A minibinder against the biofilm protein TabA

The starting design was a 64-residue minibinder with three helices, modelled against the strands and neighbouring loops of the biofilm protein TabA from Celerinatantimonas.

Target sequence, possibly one domain of the protein: MLQGQLSEIALIEPITPTLGKILKSLLASLNADAPVGRYEVQGDKLFYTVSQDRTQPFAERRSECHRNYLDIQVVLSGEECYGYSLEPLEKVTEDLFNQCDLAFGQPRSERFVTLHCGEFIVFAPNCPHRPLIAIDDKPAEVKKAVIKVHRSLLSE

Starting binder: SRAANLARAEAMFNEFQEMARNDEESQETMRIIYDLFKKGDIGFSEFMAQYILQAMRYLDKVAQ

Folding the sequences together gives this model.
Amino acid sequence: MLQGQLSEIALIEPITPTLGKILKSLLASLNADAPVGRYEVQGDKLFYTVSQDRTQPFAERRSECHRNYLDIQVVLSGEECYGYSLEPLEKVTEDLFNQCDLAFGQPRSERFVTLHCGEFIVFAPNCPHRPLIAIDDKPAEVKKAVIKVHRSLLSE
Amino acid sequence: SRAANLARAEAMFNEFQEMARNDEESQETMRIIYDLFKKGDIGFSEFMAQYILQAMRYLDKVAQ
């Protein structure tokens, strides 16, 4: 699982040049002042959203995965906890892959990470993740960007 | 704000349904996504991402 800080993208670029270039190209846009909205960079192959969202207790969050897109999740203000797994969903409980590239299910060996302002985490295609988990089960506002990278850009 | 996000999602949903008024498949898929958001199963960021994906799929379909 790749996690890092926007201030230190140079540390990840040798490991994953494609993702490093994407993050570097968006640095000026990825901050707490970014307007909420949708931003197209390369059609449906590369785009991002900026949102003001609210975290919820773990019990209210579902684990999900995408088949065709990699997520770069970026916290712009506030905090967000993520559940994730290094293994595919053990059990798919709702399969919407054909409709909207989304499934929900039961993760195996779920791990947790909390991101603070200026931090990002990468979820590869098929990687289970449970976003918008509240710190200490106390809902709070979070401003975040989600960069969607189509898997075809990853095979260069 | 949840109330602000609900209002934005409703406006986006209505805009999509009008754009895709002649394509029941696209309308149904966006309705599924909108319902997931209203139930709290996906956040507003994922709702907006799905809107982009579904809009681009629809526009590609009608360009053929």

The binder's third helix supplied most of the interface, lying across the target's R38, F47, T49, S51 and K148. Its second helix and the following loop covered the target's L96, C100 and F104, while its first helix made lighter contact. Every structure and every effect on binding described here came from computation, with no experiment behind it. Each trial altered the best binder so far, the incumbent, and was compared with it.

Trial 1 combined I32→K, L36→V and F44→Q. In the second helix, I32 had rested on target L96 and L36 on target F104, while F44 in the third helix lay against target S51. The variant was predicted to bind worse and could not be placed reliably. Lost hydrophobic contact was a plausible cause, though no single substitution could be blamed.

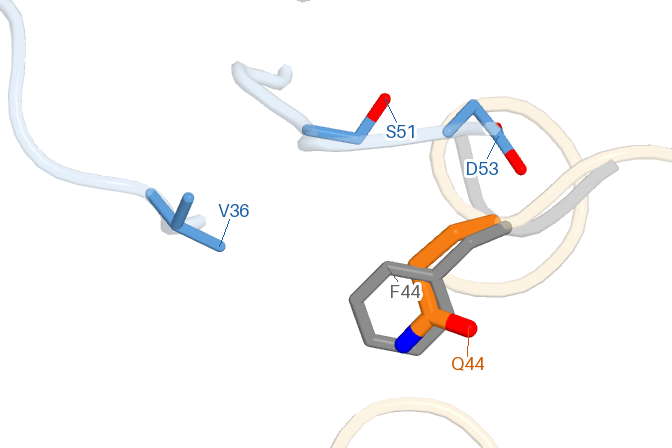
F44→Q near target V36, S51 and D53, with the old side chain in gray, the new one in orange and target residues in blue. Throughout, dashed lines are the polar contacts of just the one model drawn; the text goes by what most predictions agree on, which may be fewer bonds.

Trial 2 made T29→I, G40→A and M56→L. T29 had touched target Q99, the backbone of loop residue G40 had hydrogen-bonded to target R61, and M56 had met target G43 and D44. Together they were predicted to be very damaging. No dependable pose emerged. One possibility is that the loop needed a backbone shape that glycine adopts more easily than alanine.

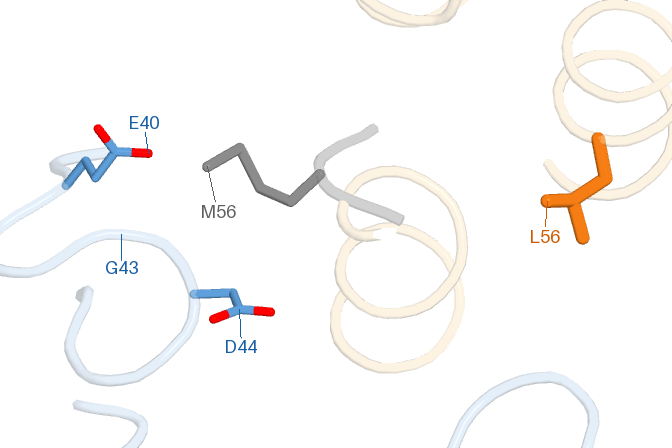
M56→L near target E40, G43 and D44, with the variant laid onto the earlier pose.

Trial 3 tested I33→V, at a second-helix position that leaned on target C100. It was expected to enhance affinity, and the variant became the incumbent. Valine kept the same contact with one carbon fewer, while binder S45 lost its backbone hydrogen bond to target D53. These contacts did not explain the gain.

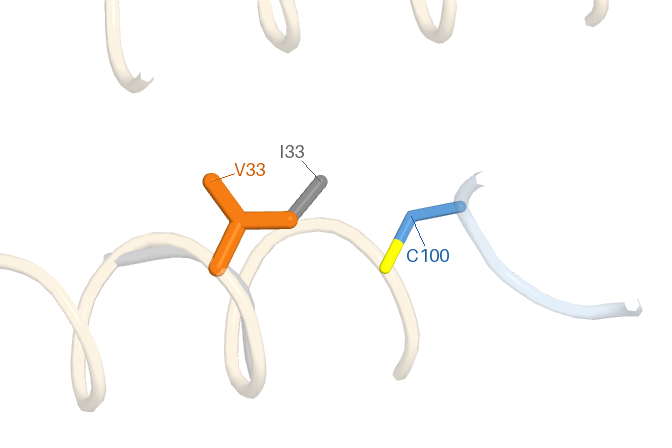
I33→V beside target C100.

Trial 4 made S45→A early in the third helix, where serine had hydrogen-bonded to target T49. The change was predicted to be very harmful. The binder's placement became uncertain, suggesting that the hydroxyl helped to position this version of the design.

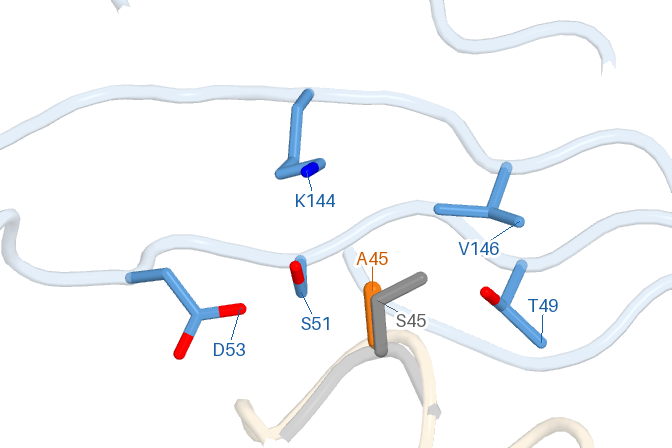
S45→A among target T49, S51, D53, K144 and V146.

Trial 5 brought together N5→S, L36→Y and I42→V. N5 in the first helix had hydrogen-bonded to the backbone of target Q52, and L36 and I42 had both pressed against target F104. This variant was predicted to bind much worse. Without a trustworthy pose, a poorer fit around that aromatic ring could only be suspected.

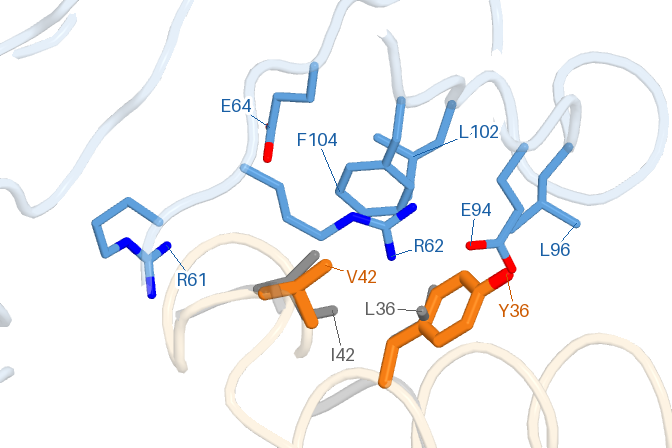
L36→Y and I42→V laid onto the earlier pose, near target residues including R61, L96, L102 and F104.

Trial 6 combined A4→E, S45→A and I52→F. A4 had no lasting target contact, S45 bonded to target T49, and I52, midway along the third helix, sat against target R38 and F47. The set was predicted to be highly advantageous, and all three substitutions were carried forward.

F52 kept the isoleucine's partners and also reached target E40, G43 and D44. A45 nestled against target V146 and made backbone hydrogen bonds with target T49 and D53, while E4 stayed off the interface. Since S45→A had fared badly alone, its effect evidently depended on context. The broader ring at 52 may have seated the helix so that alanine fitted, but that substitution was not tested alone.

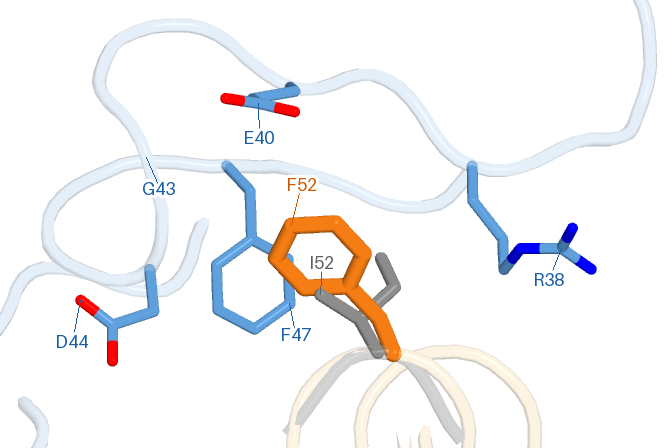
I52→F among target R38, E40, G43, D44 and F47.

Trial 7 made E46→I, F52→M and L53→F in the third helix. E46 had formed a salt bridge with target K148, F52 had covered the patch around target F47, and L53 had touched target F47 and Y69. The combination was expected to reduce affinity sharply. It gave no reliable pose, perhaps because it removed a charge pair while reshaping the nearby hydrophobic surface.

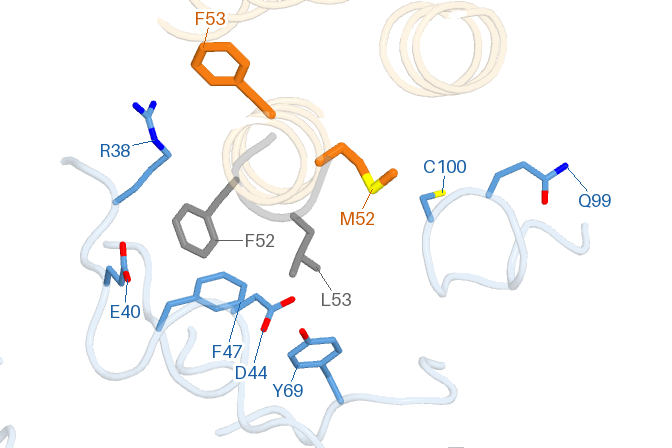
F52→M and L53→F laid onto the earlier pose, near target residues including R38, F47 and Y69.

Trial 8 tried V62→A near the binder's C-terminus, where valine had no steady contact with TabA. The design was predicted to bind much worse. Alanine made no such contact either, so the interface offered no explanation.

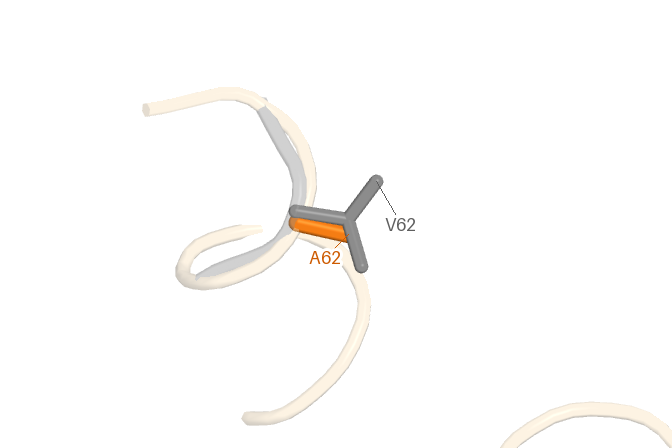
V62→A, with no target residue close enough to draw.

Trial 9 made L59→R, at another third-helix position without a lasting target partner. Predicted to be helpful, it joined the incumbent. Arginine found no partner either, but binder D41 gained contact with target F104 and binder M48 with target V36, while F52 lost touch with target D44. Any benefit was probably indirect, through a small adjustment in seating.

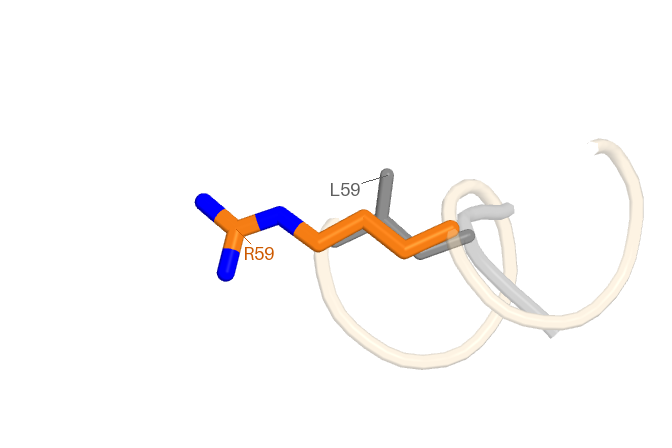
L59→R, with no target residue close enough to draw.

Trial 10 combined L36→Y, F44→N and L53→R. L36 had lain against target F104, F44 against target S51, and L53 against target F47 and Y69. The result was predicted to be severely damaging. The binder shifted, none of the new side chains held a steady contact, and binder M12 left target R38. More polar residues apparently could not stand in for this hydrophobic set.

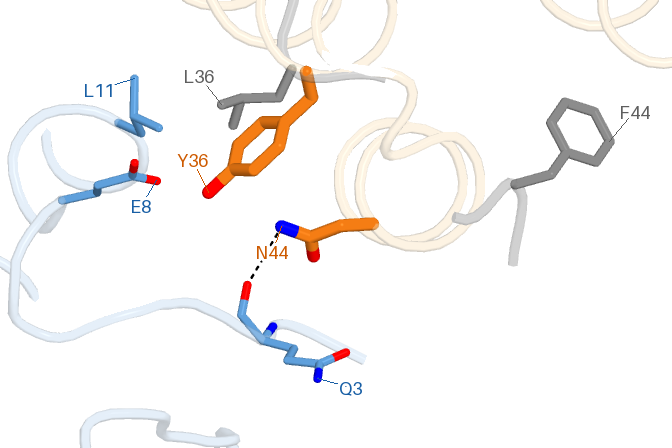
L36→Y and F44→N near target Q3, E8 and L11, with the old binder laid onto the new pose.

Trial 11 made D41→A, A49→D and Y51→D. Loop residue D41 had formed a salt bridge with target R62 and touched target F104, A49 had faced target F47 and K148, and Y51 had rested on target R38. The variant was predicted to bind worse.

D49 added a hydrogen bond to target T49 and D51 a salt bridge to target R38. However, A41 only grazed the target, and A45 lost its backbone hydrogen bonds. The new polar contacts may not have repaid those losses and the cost of stripping water from an aspartate.

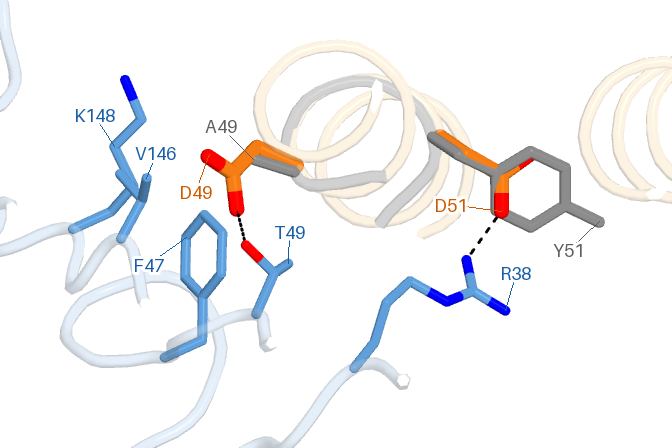
A49→D and Y51→D near target R38, F47, T49, V146 and K148.

Trial 12 restored starting residues through A45→S, F52→I and R59→L. A45 had touched target V146, F52 had spanned target E40, G43 and F47, and R59 had no partner. These reversions were expected to reduce affinity. Serine regained its side-chain bond to target T49, but isoleucine reached only target R38 and F47, and the contacts gained in trial 9 disappeared. Narrower packing was a likely reason, and the retained E4 was not enough by itself.

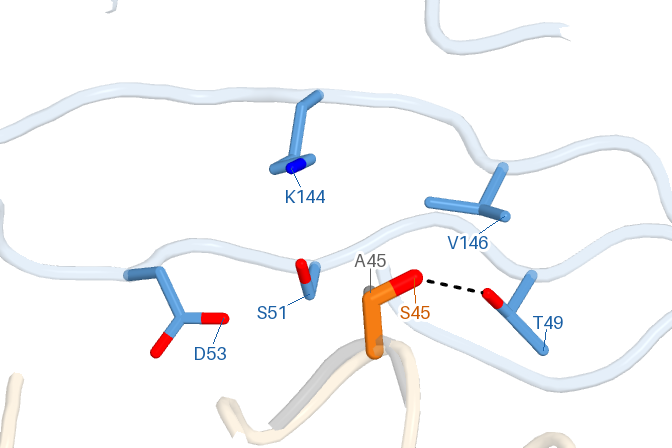
A45→S among target T49, S51, D53, K144 and V146.

Trial 13 tested A49→G, removing a methyl group that met target F47 and K148. It was predicted to be tolerated, with about the same result, and the incumbent stayed. Glycine only brushed target F47 and T49, suggesting that the methyl had contributed little.

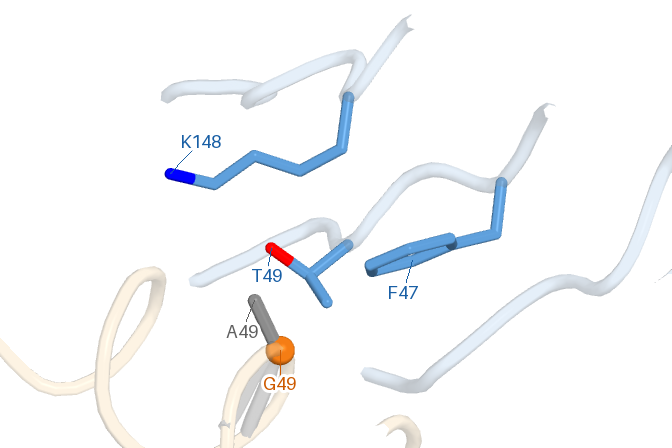
A49→G near target F47, T49 and K148.

Trial 14 made I42→P in the loop, where isoleucine had leaned on target F104. This was predicted to be very harmful. Proline scarcely reached that ring, binder D41 lost it too, and binder M12 parted from target R38. Proline probably both reduced the packing and constrained the loop's backbone.

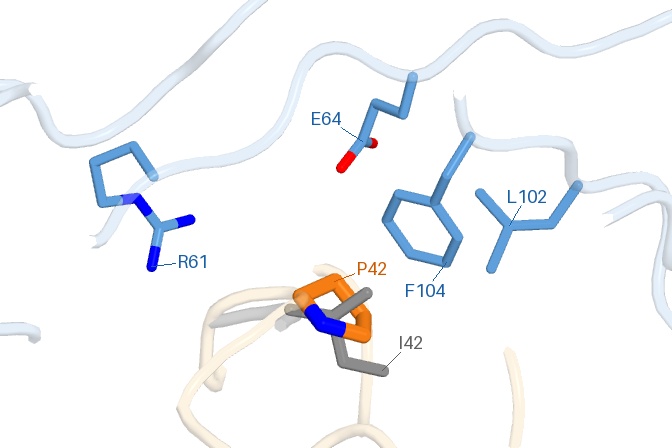
I42→P near target R61, E64, L102 and F104.

Trial 15 combined I42→D, E46→K and Q50→E. I42 had contacted target F104, E46 had paired with target K148, and Q50 had hydrogen-bonded to the backbone of target C100. Affinity was expected to fall steeply. No convincing pose was found. A charge beside the aromatic ring, a reversed salt-bridge partner or the loss of an amide could each have contributed.

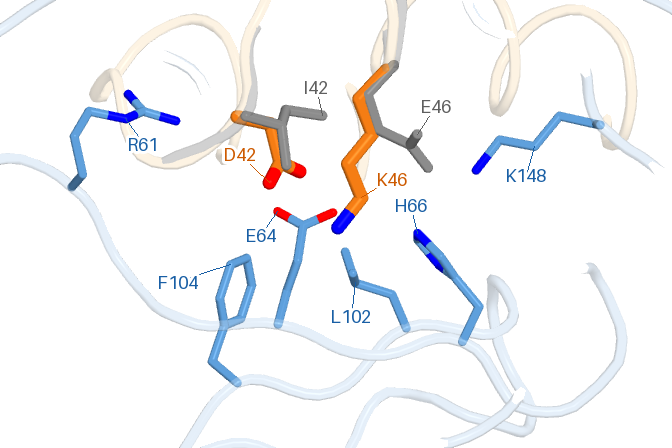
E46→K and I42→D laid onto the earlier pose, near target residues including E64, F104 and K148.

Trial 16 tried Q54→E in the third helix, where glutamine had hydrogen-bonded to the backbone of target Q99. The substitution was predicted to be harmless but no improvement, and was not kept. Glutamate made only glancing contact with that residue, so the bond appeared dispensable.

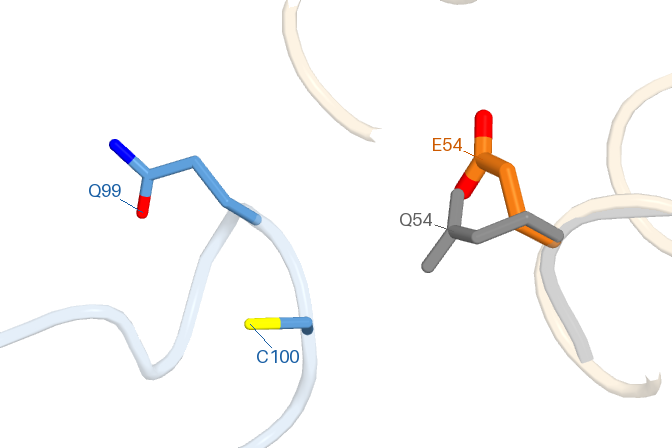
Q54→E beside target Q99 and C100.

Trial 17 made E46→K alone. The glutamate had paired with target K148 while also lying close to the target's acidic E64 and D71. The variant was predicted to bind far worse. It adopted a different pose in which K46 had no steady partner. The salt bridge seemingly mattered more than any repulsion from the nearby acids.

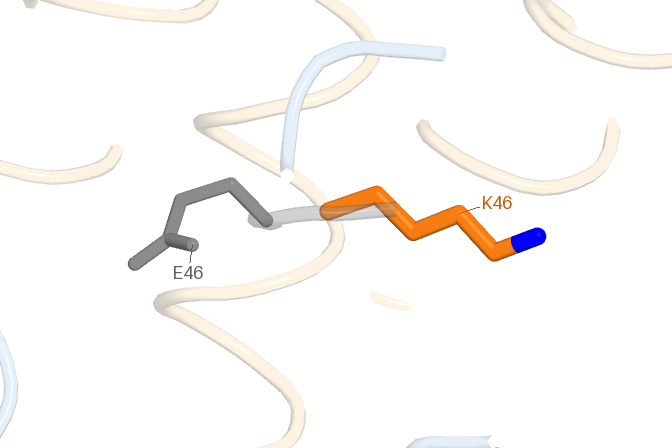
E46→K, with the old binder laid onto the new pose and no target residue close enough to draw.

Trial 18 tested M56→A late in the third helix, where methionine had lain against the target loop at G43 and D44. The variant was predicted to bind about as well, leaving the incumbent in place. Alanine hardly reached target D44, but binder F52 regained contact there, which may have compensated.

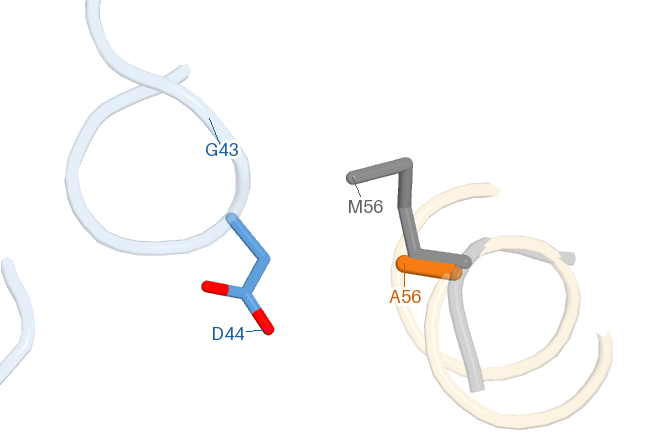
M56→A beside target G43 and D44.

The best design overall came from trial 9 and carried A4→E, I33→V, S45→A, I52→F and L59→R. It was predicted to bind far better than the start, with a confidently modelled interface.

Final binder: SRAENLARAEAMFNEFQEMARNDEESQETMRIVYDLFKKGDIGFAEFMAQYFLQAMRYRDKVAQ

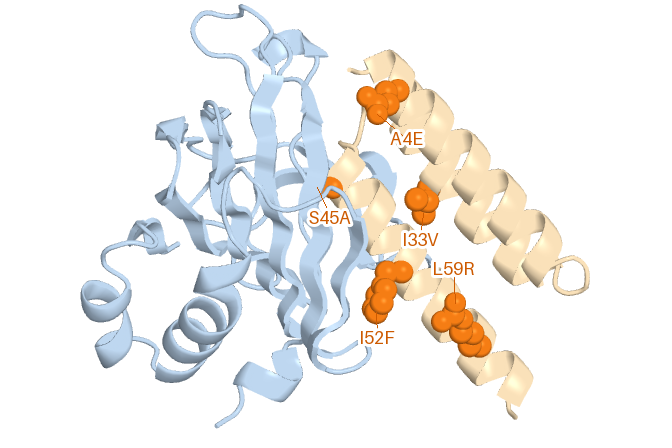
The whole final complex, with the target in pale blue, the binder in pale orange and side chains that differ from the start as orange spheres.

Against TabA, the predictions favored a binder whose third helix laid a largely hydrophobic face across the target's strands: F44 and M48 by target S51, L53 by target F47 and Y69, and a broad aromatic side chain at 52 extending from target F47 to E40 and G43. They also favored glutamate at 46 opposite target K148, and aliphatic residues at 36 and 42 around target F104. Single substitutions supported the choices at 42 and 46, whereas the evidence at 36, 44, 52 and 53 came from combinations, and M48 was never varied.

Valine was preferred to isoleucine at 33 and arginine to leucine at 59, while alanine at 45 was favored only in the company of E4 and F52. Glycine at 49, glutamate at 54 and alanine at 56 each made little difference. The predictions argued against lysine at 46, proline at 42, and combinations that made the hydrophobic contacts polar or gave up G40 or D41 in the loop. They also favored keeping V62, even though it had no steady contact with the target.